# Antibody Fv variants against a bacterial transcriptional accessory protein

Target, a bacterial transcriptional accessory protein: MNEKNQPQPQNLKVEVPNEEGFIKYSNFVIVSHSPEELVIDFARIMPGQEGAKVVSRIVMTPKNAKMFMKALENNIENFEKKFGDIALPDNVGFNTPGGVIQ

Starting Fv (heavy chain H:, light chain L:, each numbered sequentially; target residues carry no prefix): VH: QITLKESGPTLVKPTQTLTLTCTVSGFSLTDHSVNWIRQPPGKALEWLGVIYSSGGTDYNAAFMSRLTITKDNSKNQVVLTMNNMDPVDTATYYCARLAFDSVDDPEAYWGQGTLVTVSS VL: DIQMTQSPSSLSASVGDRVTITCKASQDVYHILAWYQQKPGKAPKLLIYDATDRATGVPDRFSGSGYGTDFTFTISSLQPEDIATYFCQQYFDLPYTFGQGTKLEIK

Predicted complex (target, then binder):
């Protein structure tokens, strides 16, 4: 796969907020789209609770979403080289609209 | 107004079976889970188990061999059954709808509790 | 099971004091942690959920902070009606587990 030429890390200043409540846990994701955007809902499903709570909604252009998918894939590949393969449940969540339950 | 209320015997002899009923109001048992939690005098709360809207259950492994939670949706009642009671089971027993049982509702709703004493 | 260790077990303070109570989880619970107030003979009352968020109707003087395994509950200016036992609860995994509590008294 031909990789997109990414900005060099030293050329981009990134600031991470240090405010309380900024960091959220998510184990379930719902992806949907309209003609001009993709919507990614990061949710949690916790044992002992009914249903899923969306903790963050991110909207991306289709191009940015595709770049995100490839960046995530590459990072997971590097993680697996270092720590071993990630085992996934067989076929769980593939038929769930926009979501993957772990 | 969401309410839960525990009822049942307050004195049980060792080896007997405890049966407690939680009567709920202001919500439907077909939509929400109900938990049972107990508090021995002067000690930490202990989660016993949950019955889901579906009727499925999860139990604390420490109590699983002698604990059953059932419900009757039409009567708005959740029933705790605990076999082979022992004096160490003396506690205040609560039923509760805990935080985030509904995706829109972070609040927790507890019954007032009922003290169950296990003694000969 | 995830163990919740709370400190201190009891605390005595004056009206107007800042009170701090800590809770440590034996493993990562992320932000999936609640703080409760329990007065003698009463059911627990939820004060803080998701580590930092106040429940409805809870005064501003109550706050929570932390992430992962180390959590702090603060009363910024103690009031007479705050006499109670305070405890944390993780709800990340079953069985839900609770701290042993901090009994708060007013001098």
């Amino acid at each position: 796969m031909n990789e997109k030429n990414q900005p060099q890390p030293q050329n981009l200043k990134v600031e991470v907020p240090n405010e309380e409540g900024f960091i959220k846990y998510s184990n379930f994701v719902i992806v949907s789209h309209s003609p001009e955007e993709l919507v990614i809902d990061f949710a949690r499903i916790m044992p002992g609770q009914e249903g899923a709570k969306v903790v963050s909604r991110i909207v991306m252009t289709p191009k940015n979403a595709k770049m995100f998918m490839k960046a995530l894939e590459n990072n997971i590949e590097n993680f697996e080289k270092k720590f071993g393969d990630i085992a996934l449940p067989d076929n769980v969540g593939f038929n769930t609209p926009g979501g993957v339950i772990q | 107004q969401i309410t839960l209320k525990e009822s049942g015997p307050t004195l049980v002899k060792p080896t007997q079976t405890l049966t407690l009923t939680c009567t709920v109001s202001g919500f439907s048992l077909t939509d929400h889970s109900v938990n049972w939690i107990r508090q021995p005098p002067g000690k930490a709360l202990e989660w016993l188990g949950v019955i889901y809207s579906s009727g499925g259950t999860d139990y604390n492994a420490a109590f699983m061999s002698r604990l059953t939670i059932t419900k009757d949706n039409s009567k708005n009642q959740v029933v705790l059954t605990m076999n082979n009671m022992d004096p160490v089971d003396t506690a205040t027993y609560y039923c509760a709808r805990l935080a985030f049982d509904s995706v829109d509702d972070p609040e927790a709703y507890w019954g007032q509790g009922t003290l169950v004493t296990v003694s000969s | 099971d995830i163990q919740m260790t709370q400190s201190p077990s009891s605390l005595s303070a004056s009206v107007g004091d800042r009170v701090t109570i800590t809770c440590k989880a034996s493993q990562d619970v992320y932000h999936i942690l609640a703080w409760y107030q329990q007065k003698p003979g009463k059911a627990p009352k939820l004060l803080i959920y998701d580590a930092t968020d106040r429940a409805t109707g809870v005064p501003d003087r109550f706050s929570g902070s932390g992430y992962g395994t180390d959590f702090t509950f603060t009363i910024s200016s103690l009031q007479p009606e705050d006499i109670a036992t305070y405890f944390c609860q993780q709800y990340f995994d079953l069985p839900y587990t609770f701290g042993q509590g901090t009994k708060l008294e007013i001098k």

All complex structures, and the binding effects judged from them, were computed rather than measured.

## The CDR loops facing Y25 and R44 to K53

The first variant, H:F100M/L:D50E/L:Y91L, was predicted to impair binding severely. In the starting design, which served as the reference, L:D50 formed salt bridges with R44 and K53, H:F100 lay against K53, and L:Y91 made only marginal contact. The variant could not be placed reliably. The longer glutamate may have misaligned the salt bridges, but no swap was isolated.

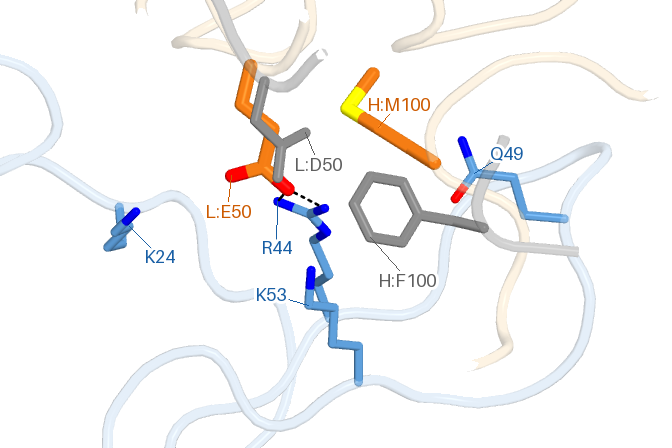
L:D50E and H:F100M near R44 and K53, with old side chains gray, new ones orange and target residues blue. The close-ups each come from a single predicted structure, whose polar contacts are dashed; the text goes by what most predictions agree on, which may be fewer bonds.

H:S33L/H:F100W/L:Y91D was predicted to be neutral and was not retained. H:L33 exchanged serine's hydrogen bond to E50 for packing against Q49 and E50, H:W100 still met K53, and L:D91 stayed peripheral. H:D101 traded a like-charge approach to E50 for a backbone hydrogen bond, so gains and losses may have balanced.

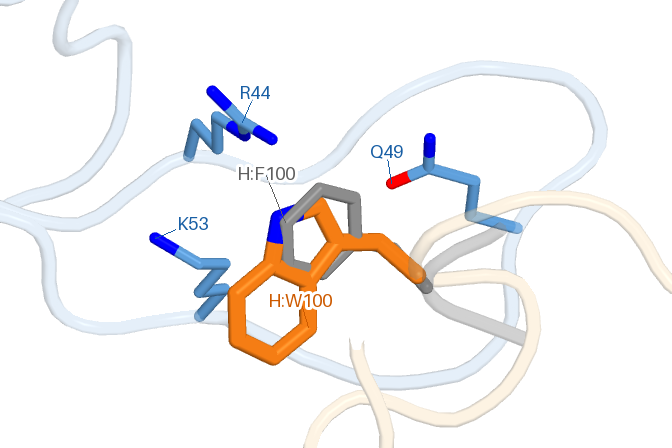
H:F100W beside R44, Q49 and K53.

With H:V50L/L:Y30M/L:I32Q, the modelled interaction became much weaker. In the reference, L:Y30 rested on Y25 and L:I32 on R44, while H:V50 only grazed G48. No dependable pose emerged, leaving lost aromatic and aliphatic packing in CDR-L1 as one possible cause.

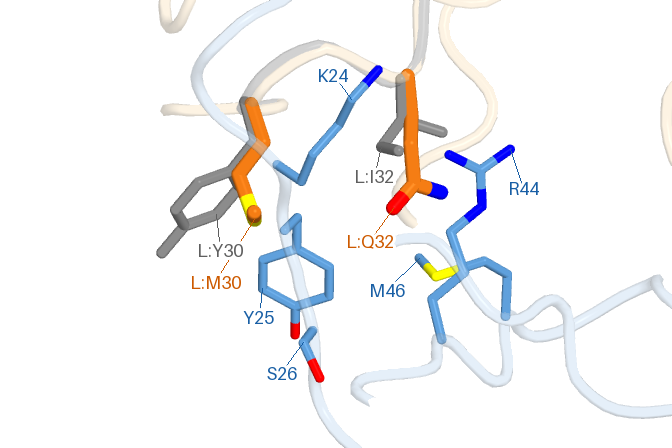
L:I32Q and L:Y30M laid onto the reference pose, near Y25, R44 and M46.

H:Y52W/H:D101S/L:Y96W came out far behind in the prediction. H:Y52 and L:Y96 had hydrogen-bonded to the backbone of G48 and P47, respectively, and H:D101 had sat near the like-charged E50. Tryptophan is bulkier than tyrosine and lacks its hydroxyl, but without a trustworthy pose the loss could not be assigned.

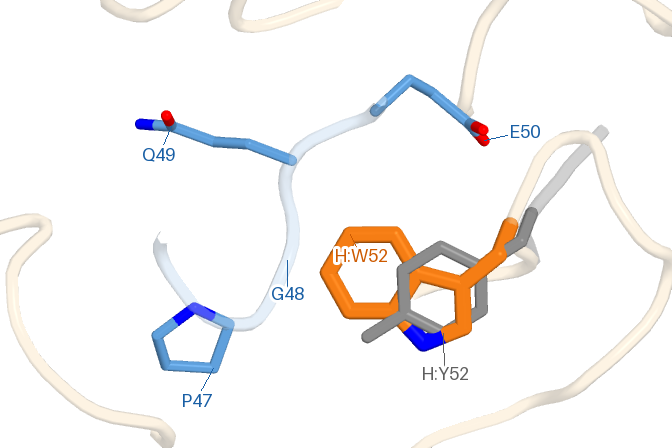
H:Y52W overlaid on the reference pose beside P47 to E50.

H:F100N/H:V103M/L:Y91T left predicted binding essentially unchanged, and the reference stood. H:N100 kept contact with K53 and added a hydrogen bond to it, while the H:A99 backbone bonded to Q49. H:M103 lost valine's packing against G51 and A52, perhaps offsetting those gains.

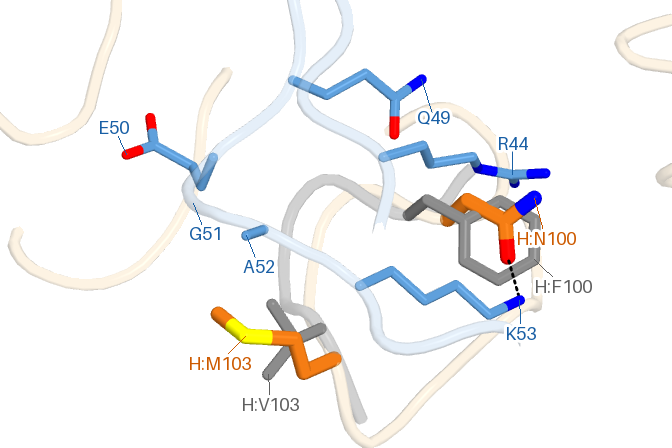
H:F100N and H:V103M near Q49, G51, A52 and K53.

H:Y52H/H:F100P/L:Y30L was predicted to be deleterious. The replaced aromatic residues had contacted G48 and E50 (H:Y52), K53 (H:F100) and Y25 (L:Y30). The new pose was uncertain; reduced packing or a proline constraint on CDR-H3 could have contributed.

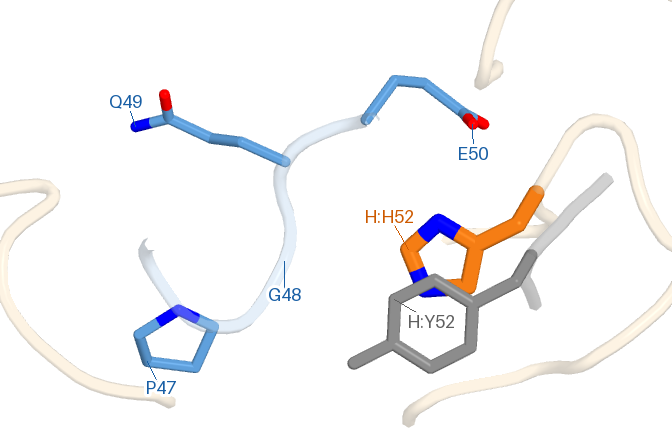
H:Y52H next to P47, G48, Q49 and E50.

L:T52S/L:Y91M/L:L94V weakened the modelled interaction sharply. L:T52 had touched E20, L:L94 had covered P47 and G48, and L:Y91 had been marginal. The shorter valine might not have reached that loop, although no reliable pose was available to show this.

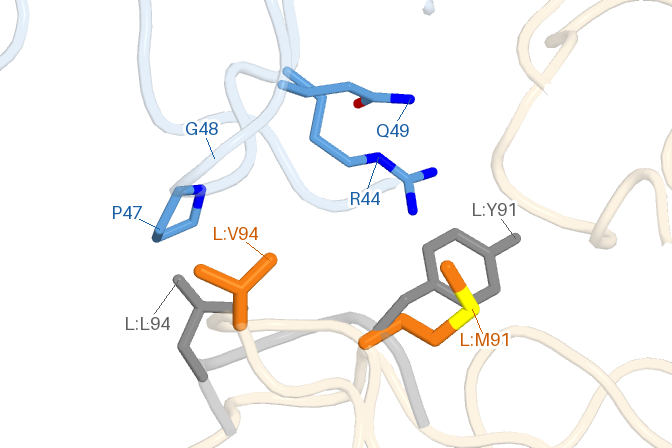
L:L94V and L:Y91M with R44, P47, G48 and Q49.

## The target loop from P47 to E50

H:S33I was predicted to improve binding and became the reference. Isoleucine gave up serine's hydrogen bond to E50 but still packed against it, and H:D101 no longer lay close to the E50 charge. The branched side chain may have suited the aliphatic part of glutamate while easing repulsion. Leucine had brought no net gain here, though alongside other swaps.

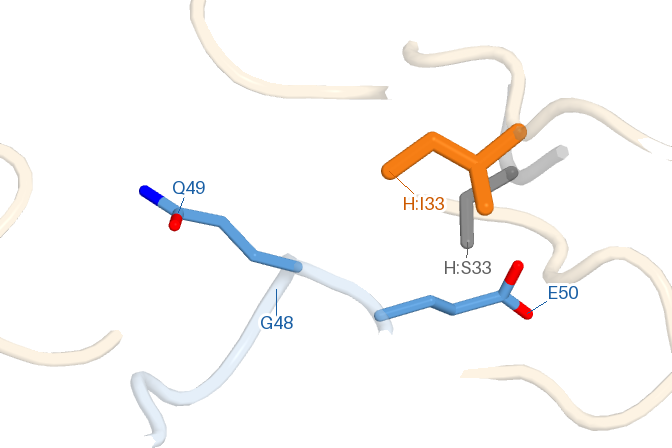
H:S33I beside G48, Q49 and E50.

L:L94E fell far behind the new reference in the prediction. Leucine had lain against P47 and G48, whereas the variant had no well-defined pose. A proline ring and a glycine offer a carboxylate no countercharge, so this site probably needed nonpolar contact.

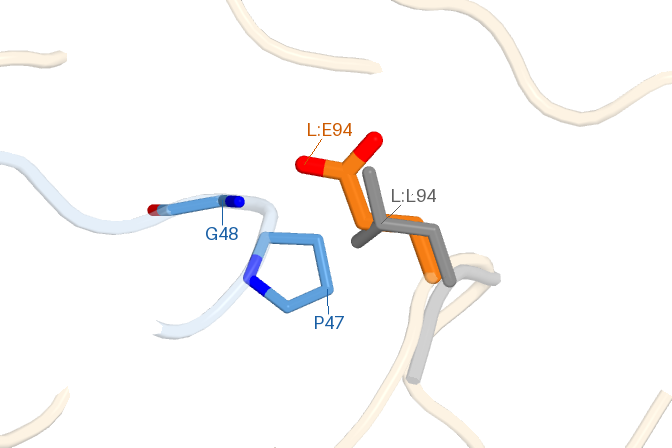
L:L94E laid onto the reference pose at P47 and G48.

## CDR-H3 and the CDR1 loops around R44, Q49 and E50

H:F100L/H:V103D/L:H31D strengthened the modelled interaction and was carried forward. L:D31 gave up histidine's packing on K24 and Y25 but kept the hydrogen bond to the Y25 backbone, and its hydrogen bond to R44 became a salt bridge. H:L100 left K53 and bonded to Q49 through its backbone. H:D103 exchanged contact with G51 and A52 for packing against K53 and a hydrogen bond to the V54 backbone. H:D101 also gained a salt bridge to R44, and H:L98 a backbone bond to Q49. Better charge pairing plausibly helped, although no swap could be credited alone.

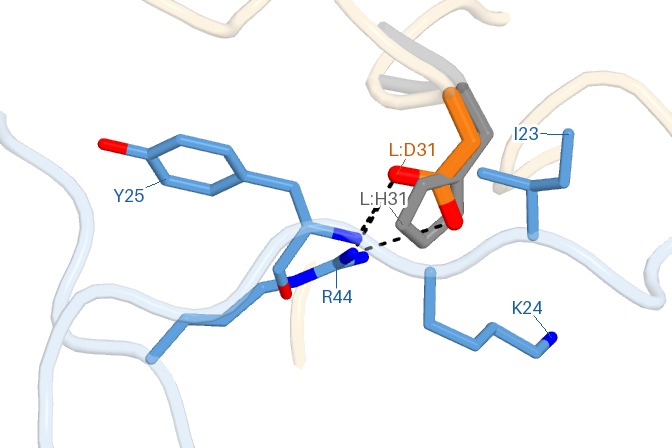
L:H31D among I23, K24, Y25 and R44.

On the heavy chain, H:D31E was predicted to be neutral and was not kept. Both acids only brushed E50, so the extra methylene apparently found nothing to engage.

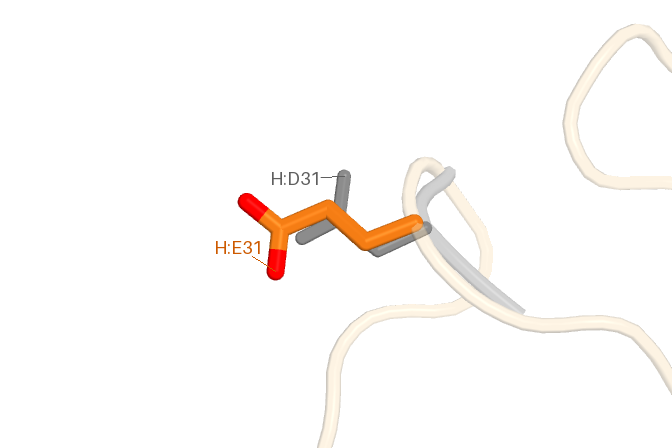
H:D31E, with no target residue close enough to be drawn.

H:D103W/L:Y30E/L:D50E was predicted to be strongly deleterious. The swaps altered the partners of K53 and V54 (H:D103), of Y25 (L:Y30), and of R44 and K53 (L:D50), and the complex could not be modelled with confidence. L:D50E and loss of L:Y30 had each appeared in earlier setbacks, but tryptophan's bulk was also a possible cause.

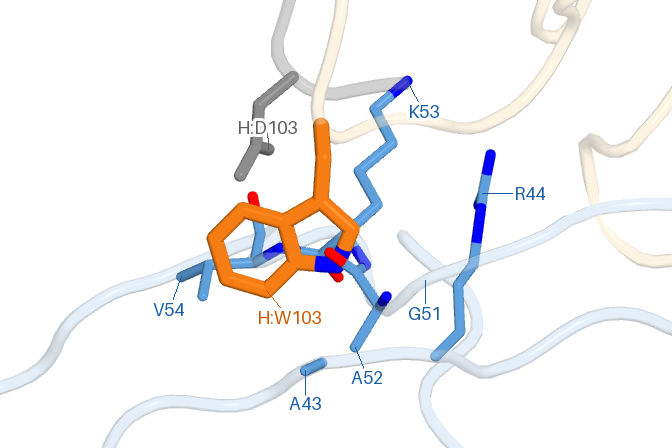
H:D103W overlaid on the reference pose near R44, A52, K53 and V54.

H:A99D/H:L100F/L:D31E came out ahead in the prediction and became the reference. L:E31 preserved the bonds to R44 and Y25 and also reached K24. The restored H:F100 kept the backbone bond to Q49 and added packing there, while H:D99, like alanine, scarcely met Q49. L:G66 gained a backbone bond to E20. These additions seemingly outweighed the loss of H:D101's contact with M46, its salt bridge to K53, and H:D103's bond to V54.

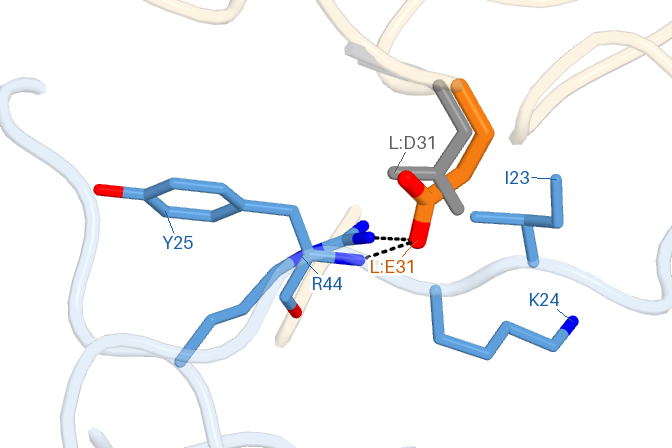
L:D31E with I23, K24, Y25 and R44.

## CDR-L2 and the contacts at E20, Q49 and K53

L:T52H made no appreciable difference to the modelled interaction, so threonine stayed. Histidine maintained contact with E20 and extended it to G21, which suggested that extra packing there was worth little.

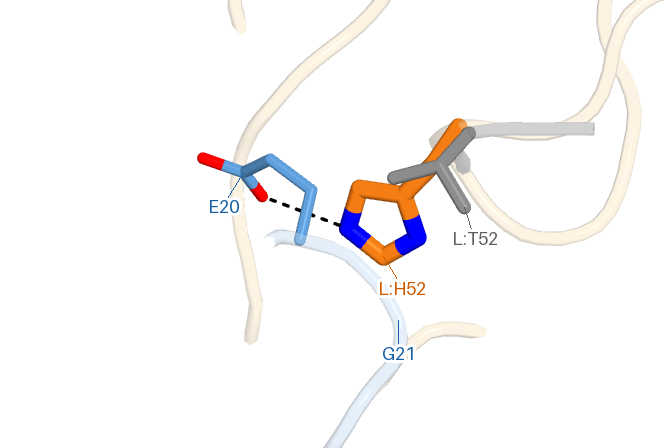
L:T52H beside E20 and G21.

H:S53D/H:F100V/L:Y49E was predicted to impair binding. H:D53 lost serine's hydrogen bonds to E50, possibly through charge repulsion. H:V100 gave up the packing and backbone bond at Q49, and L:E49 lost tyrosine's faint contact with K53. H:L98 also released Q49, and a new hydrogen bond from H:H32 to E50 evidently did not compensate.

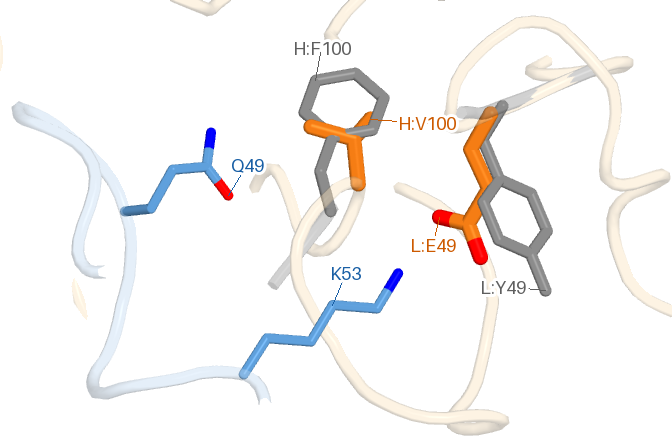
H:F100V and L:Y49E near Q49 and K53.

## Side chains against Y25, R44 and the E50 loop

For H:D101S/L:Y30L/L:L94F, the modelled interaction was far weaker than for the reference. H:S101 retained the backbone bond to Q49 but lost aspartate's salt bridge to R44 and its packing against Q49 and K53. L:L30 still contacted Y25, and L:F94 still covered P47 and G48. However, L:I32 and L:F92 withdrew from Y25 as L:E31 moved against it. Either the missing charge or this repacking could have contributed.

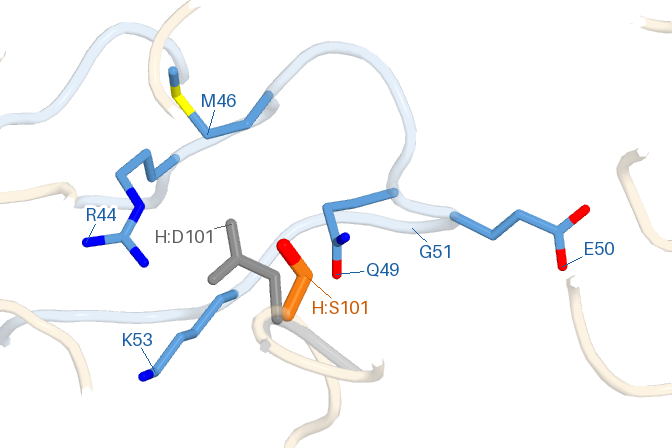
H:D101S with R44, M46, Q49 and K53.

H:I33R was predicted to impair binding greatly. Where isoleucine had simply rested against E50, arginine added a salt bridge to it and hydrogen bonds to Q49 and the G48 backbone. These contacts did not explain the result, although burying a large charged group may have been costly.

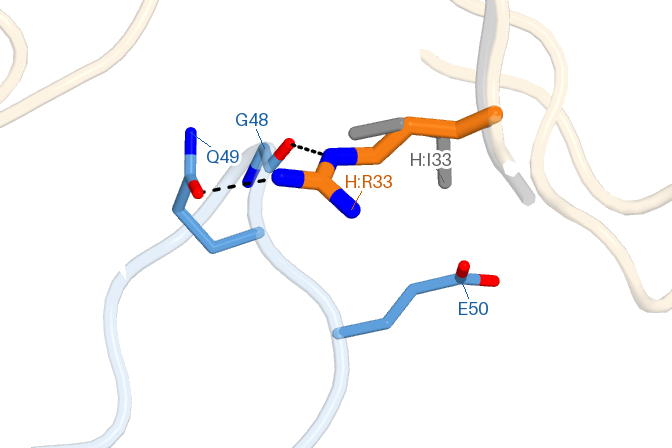
H:I33R next to G48, Q49 and E50.

H:Y52K came out level with the reference in the prediction and was not adopted. Lysine lost tyrosine's hydrogen bond and packing at G48 and only skimmed E50. Tyrosine thus appeared replaceable, perhaps because a positive charge near E50 made up for its contacts.

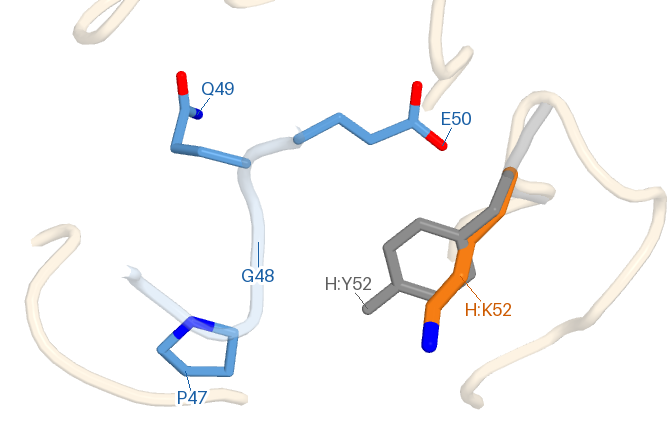
H:Y52K beside P47, G48, Q49 and E50.

## The whole interface

The best design carried H:S33I/H:A99D/H:V103D/L:H31E, with H:F100 back to its starting identity. It came out far ahead of the start in the prediction, and its interface was modelled with moderate confidence.

Final Fv: VH: QITLKESGPTLVKPTQTLTLTCTVSGFSLTDHIVNWIRQPPGKALEWLGVIYSSGGTDYNAAFMSRLTITKDNSKNQVVLTMNNMDPVDTATYYCARLDFDSDDDPEAYWGQGTLVTVSS VL: DIQMTQSPSSLSASVGDRVTITCKASQDVYEILAWYQQKPGKAPKLLIYDATDRATGVPDRFSGSGYGTDFTFTISSLQPEDIATYFCQQYFDLPYTFGQGTKLEIK

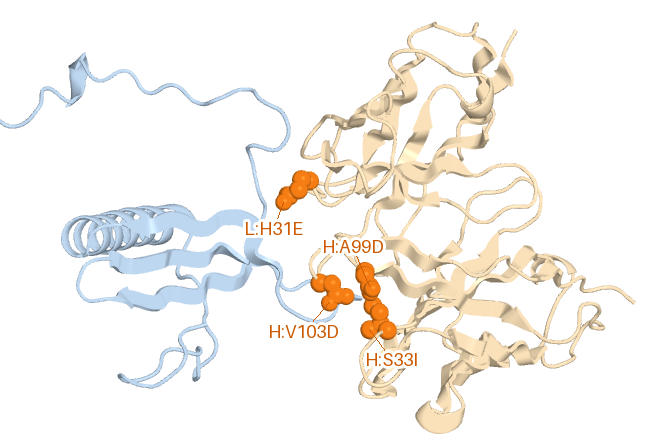
The final complex, with the target pale blue, the binder pale orange and side chains that differ from the start as orange spheres.

The predictions favored acidic side chains around the target's basic residues: L:E31, L:D50 and H:D101 all paired with R44, and L:D50 also with K53. Along the P47 to E50 loop, they favored aliphatic packing from H:I33 and L:L94, the choices best supported by single swaps. Hydrogen bonds from H:S53, L:Y96 and the CDR-H3 backbone also held this loop, while the aromatic and nonpolar L:Y30, L:I32 and L:F92 covered Y25. H:D31, H:Y52 and L:T52 each tolerated a single swap.

The clearest things to avoid were arginine in place of H:I33 and glutamate in place of L:L94. Lengthening L:D50, removing the H:D101 charge, replacing L:Y30 and making H:S53 acidic were also disfavored, though only in combination with other swaps.